User: Which surface of the target does this minibinder cover? The target is a DUF1488 family protein from Vibrio.

Target sequence: MEVDAWDFSESEFWYKQNLDALMFDAEYDGDRYTFAIPVGVINDHFGTDDSKEDAFDNYQENIGDFQDMAARFASDVESDDETPHYFIGSDDFSDYF

Starting binder, 94 residues: SNLTKEEMEKFIKKFEVVLSDLEKLKKNGLDEEEEKRLKQILKEILNELMAVAGGNEDFVFLYSNYKKAPGPFIYYSIDTAENMIDVLKSLLAQ

This is the structural model for those sequences.
Amino acid sequence: MEVDAWDFSESEFWYKQNLDALMFDAEYDGDRYTFAIPVGVINDHFGTDDSKEDAFDNYQENIGDFQDMAARFASDVESDDETPHYFIGSDDFSDYF
Amino acid sequence: SNLTKEEMEKFIKKFEVVLSDLEKLKKNGLDEEEEKRLKQILKEILNELMAVAGGNEDFVFLYSNYKKAPGPFIYYSIDTAENMIDVLKSLLAQ
Repeated sequence: MEVDAWDFSESEFWYKQNLDALMFDAEYDGDRYTFAIPVGVINDHFGTDDSKEDAFDNYQENIGDFQDMAARFASDVESDDETPHYFIGSDDFSDYF
Repeated sequence: SNLTKEEMEKFIKKFEVVLSDLEKLKKNGLDEEEEKRLKQILKEILNELMAVAGGNEDFVFLYSNYKKAPGPFIYYSIDTAENMIDVLKSLLAQ
């Protein structure tokens, strides 16, 4: 996948309880894909309290960096067939953020 | 913010019906009018729940998140319904 071909202009973000993760989406070549990042991974990076509210604030304040990471990660990693199509764990976050 | 067991079971069933229909739509594909209809049904169930349980912080967070992001795609509607079912089932188990 080409990094610059990802479209985040209509991206939404939401919480997925059973993963304790921040979810967001983007479009590539007419298809929509979902990304999951555990709340704890986000908050550990930013040094904030371990809450979903803080993770959401961290995401919103840095949304361009998250979207850039997601596009670069998706260029190296094959998507799953089911949501989340991309799961960005602690090591991946460190490597790509 | 105190839901009865009967109320919790009622809301679980309502969310399970709309979740089942959302999953069928995802599997069968491309019907924007059905997606719009199901999202409206989900929103009505959420509003009904918040009217009786709006003091519960987990419901408030999930509701605020869904209301803020009313986009057209199916995945966050499915996750919202699943989230509410998970919280309700956790409360029933107490």

Reply: It covers a strand running from target F13 to K16, neighbouring strand and loop residues, and helical patches around target Q17 and target K52, E53 and F56. The binder meets this surface mainly with helices 3 and 4 and the loop between them. Every structure and effect on binding here is a computed estimate, presumably reasonable, and none is a measurement. Each mutant is compared with the incumbent, the best design so far.

User: Does D79E reduce the binder's affinity for the target?

Reply: Yes, predicted affinity falls sharply. Binder D79, on helix 4, rests against target W14 and K16, hydrogen bonding to the first and forming a salt bridge with the second. The mutant has no reliable placement. Glutamate keeps the charge, so its extra length is the likely problem.

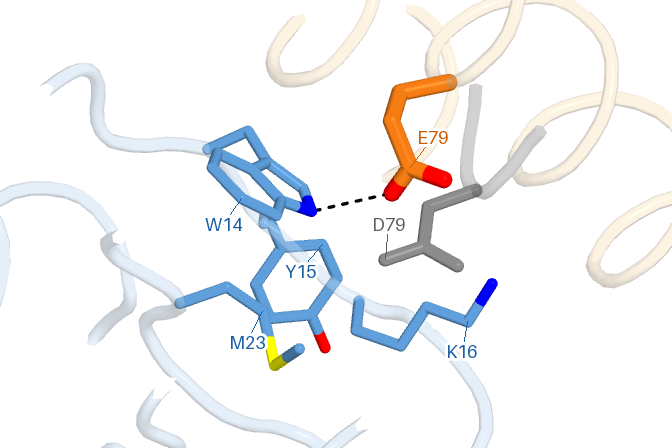
D79E beside target W14, Y15, K16 and M23, with the old side chain gray, the new one orange and target residues blue. Here and below, any dashes link polar atoms that lie close in one sampled model; the discussion ignores those that don't recur across predictions.

User: Is Y75I affinity-enhancing, affinity-reducing or affinity-neutral?

Reply: Neutral in the prediction, so the incumbent stays. On binder helix 4, tyrosine touches target W14, T34, T83 and H85. Isoleucine keeps only T34 and T83, suggesting that a smaller hydrophobic group suffices here.

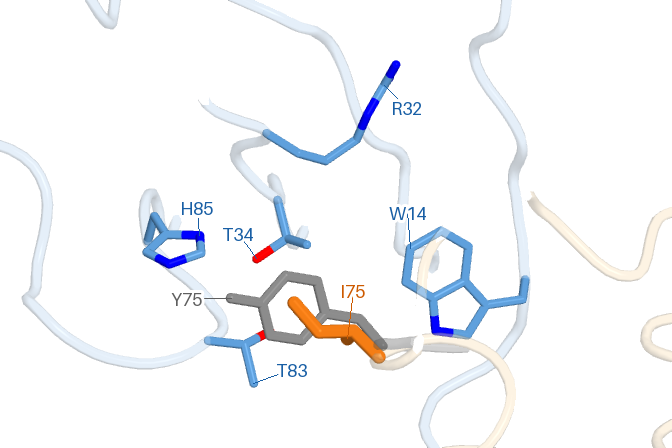
Y75I with target W14, R32, T34, T83 and H85.

User: Is K26Y+F61Y+F73Y a stronger binder than the incumbent?

Reply: No, it is predicted to be weaker. In the incumbent, binder K26 on helix 1 pairs with target E82, binder F61 on helix 3 sits among target Y15, K52, E53 and F56, and binder loop residue F73 touches target W14 and D25. The mutant's placement is uncertain, and the combination cannot single out a cause.

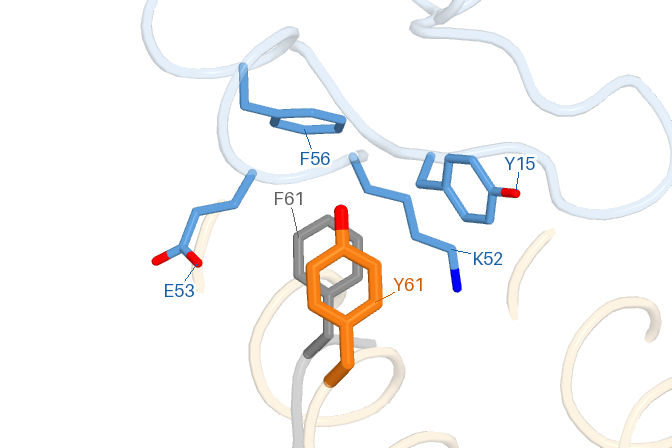
F61Y with target Y15, K52, E53 and F56.

User: Does D79W weaken the interaction?

Reply: Yes, the modelled interaction weakens greatly, and no dependable complex emerges. Tryptophan removes the carboxylate that engages target W14 and K16, and its bulk probably crowds that strand.

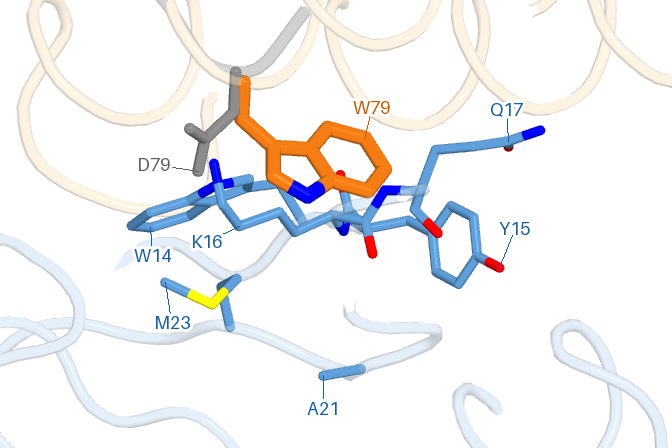
D79W overlaid on the earlier design's pose, near target W14, Y15, K16 and Q17.

User: Is N65Y an improvement or a regression?

Reply: Neither; predicted binding is on par, and N65 stays. This binder helix 3 position gives up contact with target W14 and a hydrogen bond to the target Y15 backbone, while keeping target F56 and gaining F13. Binder D58 also loses its salt bridge to target K52, and binder N83 its packing on target Q17. The new aromatic contact may offset those losses.

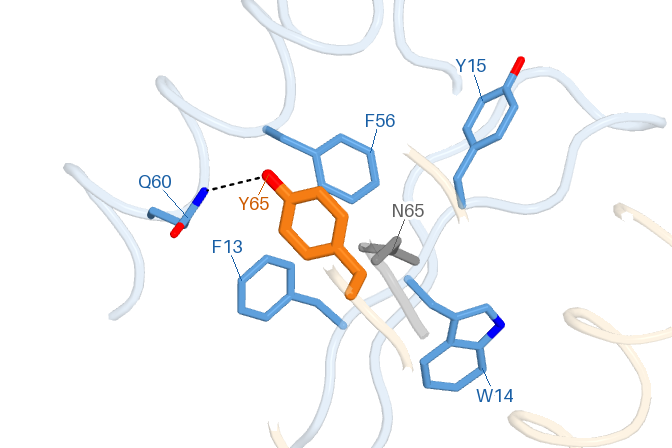
N65Y with target F13, W14, Y15 and F56.

User: Is F61Y alone likely to strengthen binding?

Reply: No, it is expected to weaken binding severely. The mutant cannot be placed with confidence. Tyrosine adds only a hydroxyl, so the niche formed by target Y15, K52, E53 and F56 may lack room or a hydrogen-bond partner for it.

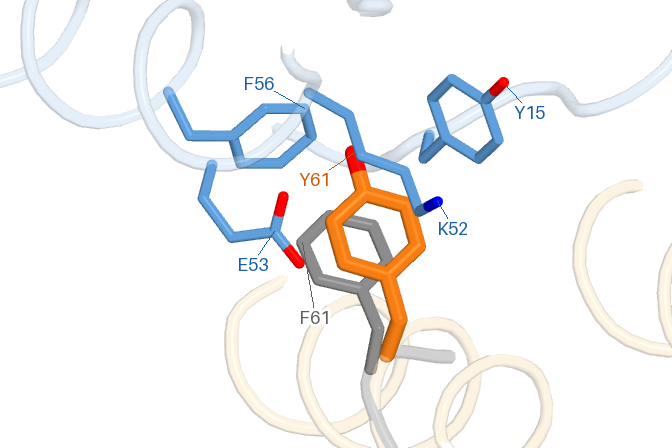
F61Y overlaid on the earlier design's pose, among target Y15, K52, E53 and F56.

User: Does Y76G reduce affinity?

Reply: No, it raises predicted affinity and becomes the incumbent. The tyrosine on binder helix 4 leans on target W14, which glycine hardly reaches. Losing contact does not explain a gain, especially as glycine usually destabilises helices; perhaps the large ring fits awkwardly.

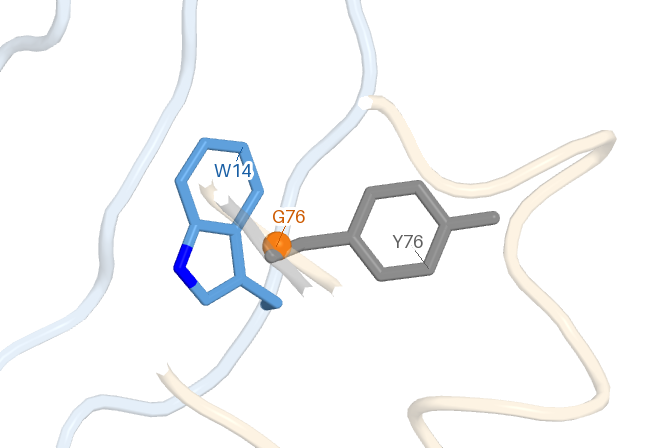
Y76G beside target W14.

User: How would you categorise N83Q?

Reply: As strongly affinity-reducing in the prediction. Binder N83, on helix 4, hydrogen bonds to the backbone of target Y15 and Q17 and lies against Q17. The mutant has no trustworthy pose. An extra methylene probably pushes the amide out of register with those backbone groups.

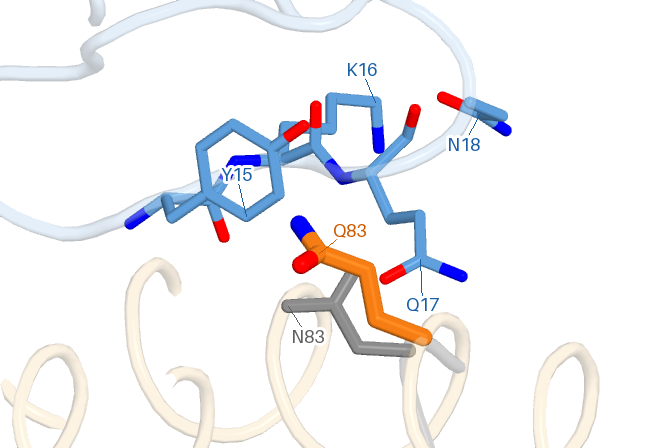
N83Q overlaid on the earlier design's pose, with target Y15, K16, Q17 and N18.

User: Is N83S a stronger binder than the incumbent?

Reply: Yes, it is predicted to be stronger, and is carried forward with Y76G. Serine loses the hydrogen bond to target Y15 but keeps both the backbone bond and the packing at target Q17. Binder V87 now meets Q17 too, so the shorter side chain may let the helix settle closer.

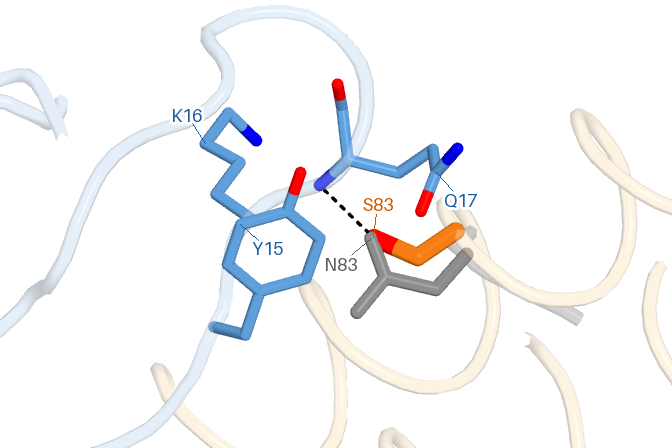
N83S with target Y15, K16 and Q17.

User: Does F61R+N65F+D86N weaken the interaction?

Reply: Yes, the computed interaction weakens. Binder R61 trades aromatic packing for a salt bridge with target E53, but sits near the like charge of target K52. Binder F65 adds target K52 and E53 to that position's F56 contact, while binder position 86, on helix 4, only grazes target Q17 and N18 either way. Among other shifts, binder D58 loses target K52 and binder V87 loses target Q17. Repulsion may contribute, but no mutation is isolated.

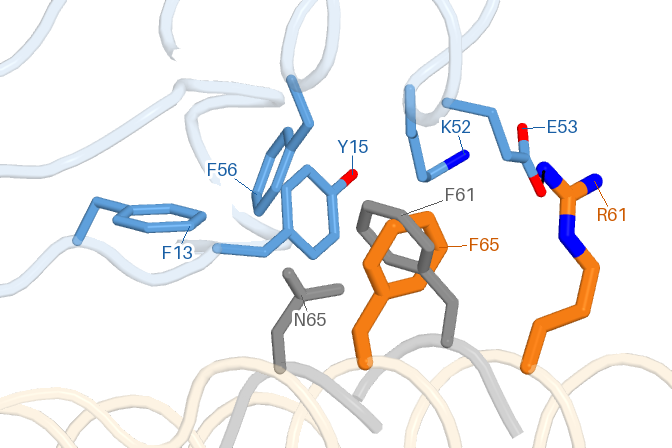
F61R+N65F with target F13, Y15, K52, E53 and F56.

User: Is F61N an improvement or a regression?

Reply: A large predicted regression, with no convincing bound arrangement. A small polar amide presumably cannot fill the space that phenylalanine occupies against target Y15, K52, E53 and F56.

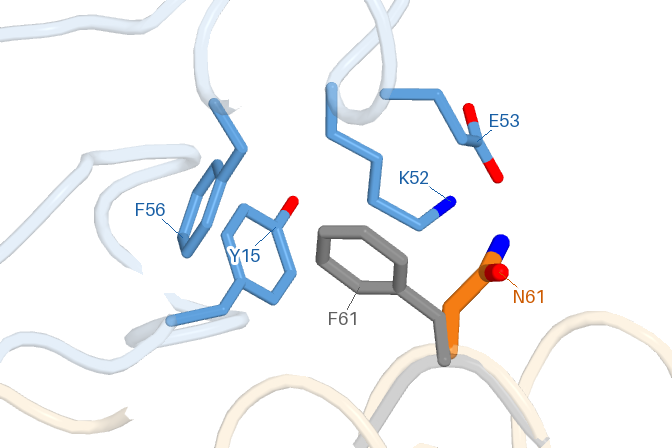
F61N overlaid on the earlier design's pose, among target Y15, K52, E53 and F56.

User: Is A69R likely to strengthen binding?

Reply: No, predicted binding is far weaker. Alanine in the binder loop touches target E12; arginine instead reaches target F13 and F56 and forms a salt bridge with E53. Binder P72 gains target W14, but binder D58 and V87 lose target K52 and Q17, respectively. Accommodating arginine seems to shift the binder at the expense of existing contacts.

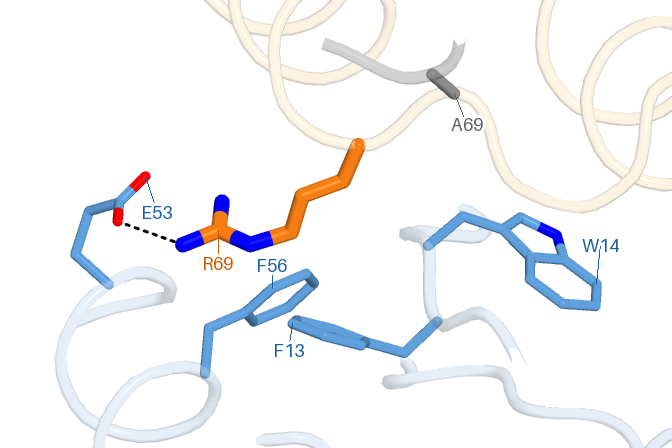
A69R with target F13, W14, E53 and F56, the old binder overlaid on the new pose.

User: Does G54P reduce affinity?

Reply: No, computed affinity rises, and proline joins the incumbent. This binder loop position has no consistent target contact before or after, so contacts do not explain the gain. Proline restricts the backbone and might steady the loop leading into helix 3.

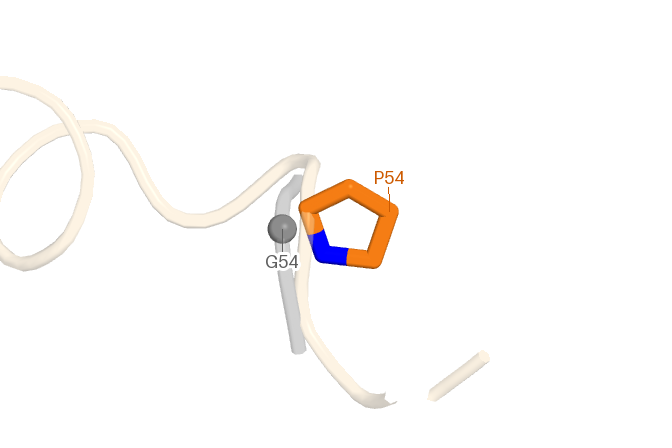
G54P, with no target residue near enough to draw.

User: Which affinity category fits N56E+A69T+Y75I?

Reply: Affinity-reducing, by a wide predicted margin. Binder loop position 56 makes no lasting target contact either way. Binder T69 presses on target E12, which alanine only brushes in the incumbent, and binder I75 loses target H85 while keeping W14, T34 and T83. These modest changes leave the drop unexplained. The earlier neutral Y75I result casts suspicion on the loop mutations without separating them.

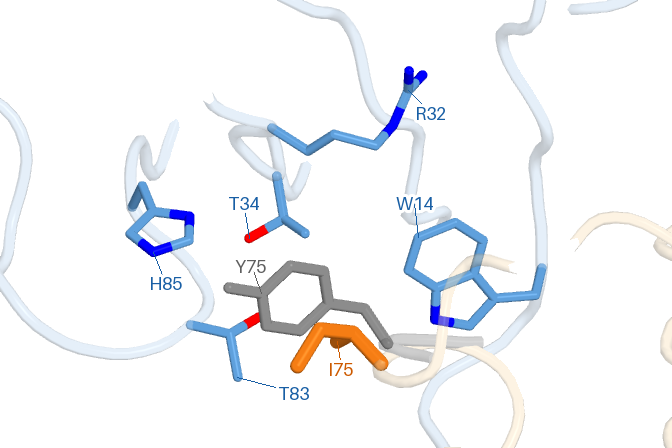
Y75I with target W14, R32, T34, T83 and H85.

User: Is F73S+Y75I+G76Q a stronger binder than the incumbent?

Reply: Yes, it is modelled as stronger, and all three mutations are kept. Binder F73 lies against target E12 and W14, whereas serine only skims W14, D25 and R32. Binder I75 retains target T34 and T83 but releases W14 and H85, and binder Q76 makes fuller contact with W14 than glycine does. Binder N65 leaves target F56 and regains W14 and the Y15 backbone hydrogen bond, while binder D86 gains target Q17. The group may seat the binder better along the strand, though no single mutation can take the credit.

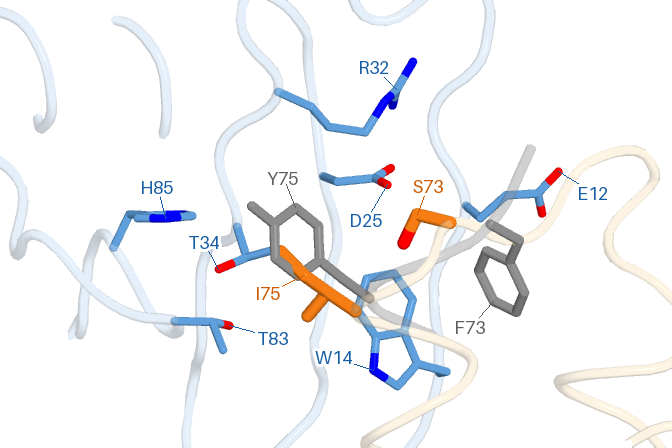
F73S+Y75I with target E12, W14, D25, R32, T34, T83 and H85.

User: Does F61Y weaken the interaction in this incumbent?

Reply: Yes, the predicted interaction again weakens greatly, leaving no reliable pose. Binder F61 still nestles among target Y15, K52, E53 and F56, and the changes elsewhere apparently make that niche no more tolerant of a hydroxyl.

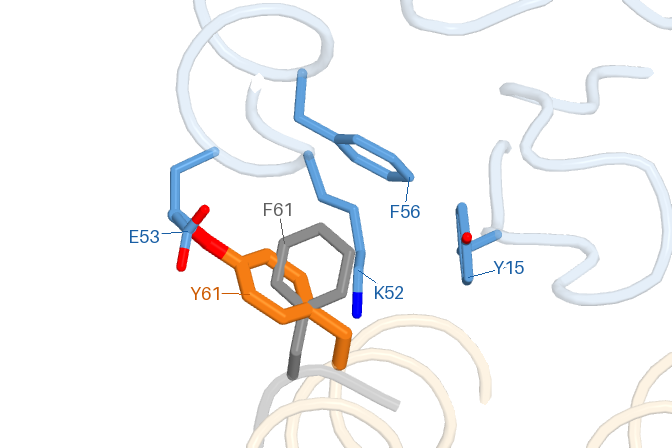
F61Y with target Y15, K52, E53 and F56.

User: Is Q76K an improvement or a regression?

Reply: A regression in predicted binding. Lysine keeps target W14 and adds packing and a salt bridge with target E12, which also gains a hydrogen bond from the binder S73 backbone. However, binder N65 loses its bond to the target Y15 backbone. An ion pair at a loop may not repay that loss along the strand.

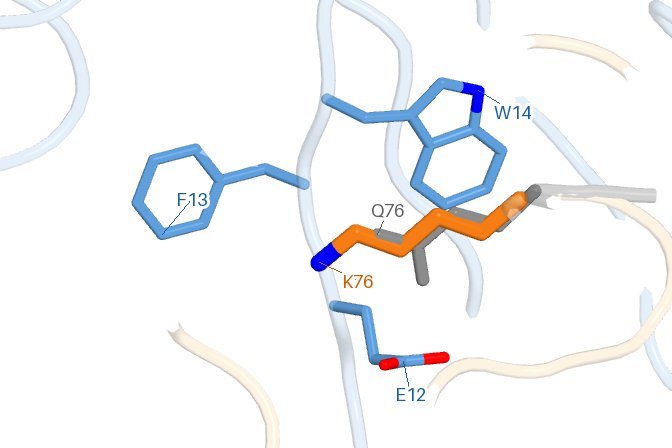
Q76K with target E12, F13 and W14.

User: Is E16Q likely to strengthen binding?

Reply: No, it is expected to be neutral, and the incumbent stays. Neither side chain at this binder helix 1 position has a persistent target contact, which fits the lack of effect.

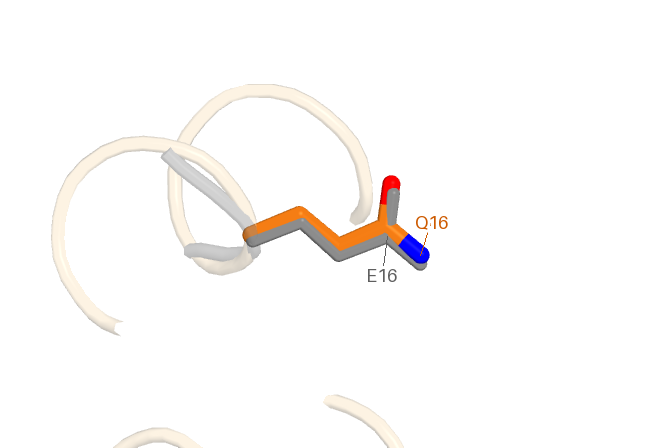
E16Q, with no target residue near enough to draw.

User: Which design comes out best overall?

Reply: The one carrying G54P+F73S+Y75I+Y76Q+N83S relative to the start. It is predicted to bind far better than the starting binder, with a confidently modelled interface.

Final sequence: SNLTKEEMEKFIKKFEVVLSDLEKLKKNGLDEEEEKRLKQILKEILNELMAVAPGNEDFVFLYSNYKKAPGPSIIQSIDTAESMIDVLKSLLAQ

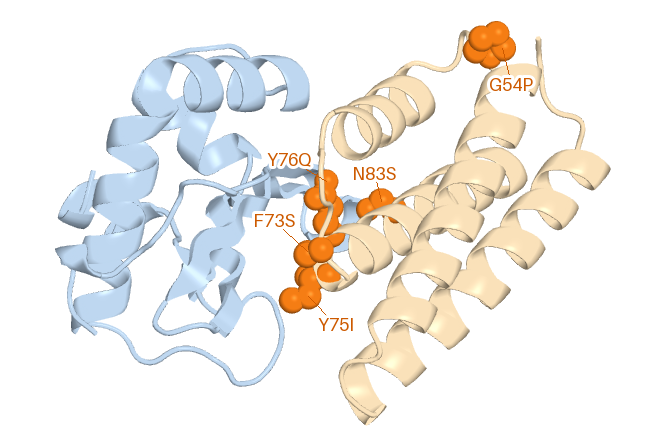
The whole final complex, with the target pale blue, the binder pale orange and side chains that differ from the start as orange spheres.

User: What does this target want from a binder?

Reply: The predictions favor phenylalanine at binder position 61, against target Y15, K52, E53 and F56, and aspartate at binder 79, engaging target W14 and K16. They also favor a short hydrogen-bonding side chain at binder 83 for the target Q17 backbone, with serine the best of those tried.

Around these, binder N65 bonds to the target Y15 backbone, although tyrosine does about as well in the starting design. Isoleucine at binder 75 suffices for target T34 and T83. Near target W14, the favored arrangement combines binder S73, I75 and Q76, and away from the interface, proline is preferred at binder 54. Salt bridges link binder K26 to target E82, binder D58 to target K52, and binder E82 to target K16, though none is tested alone.

The predictions argue against tyrosine or asparagine at binder 61, glutamate or tryptophan at 79, glutamine at 83, and tyrosine or lysine at 76. Alanine remains the safest choice at binder 69. A new salt bridge is no guarantee: the mutants that add one to target E53 or E12 all lose other contacts and are predicted to bind less well.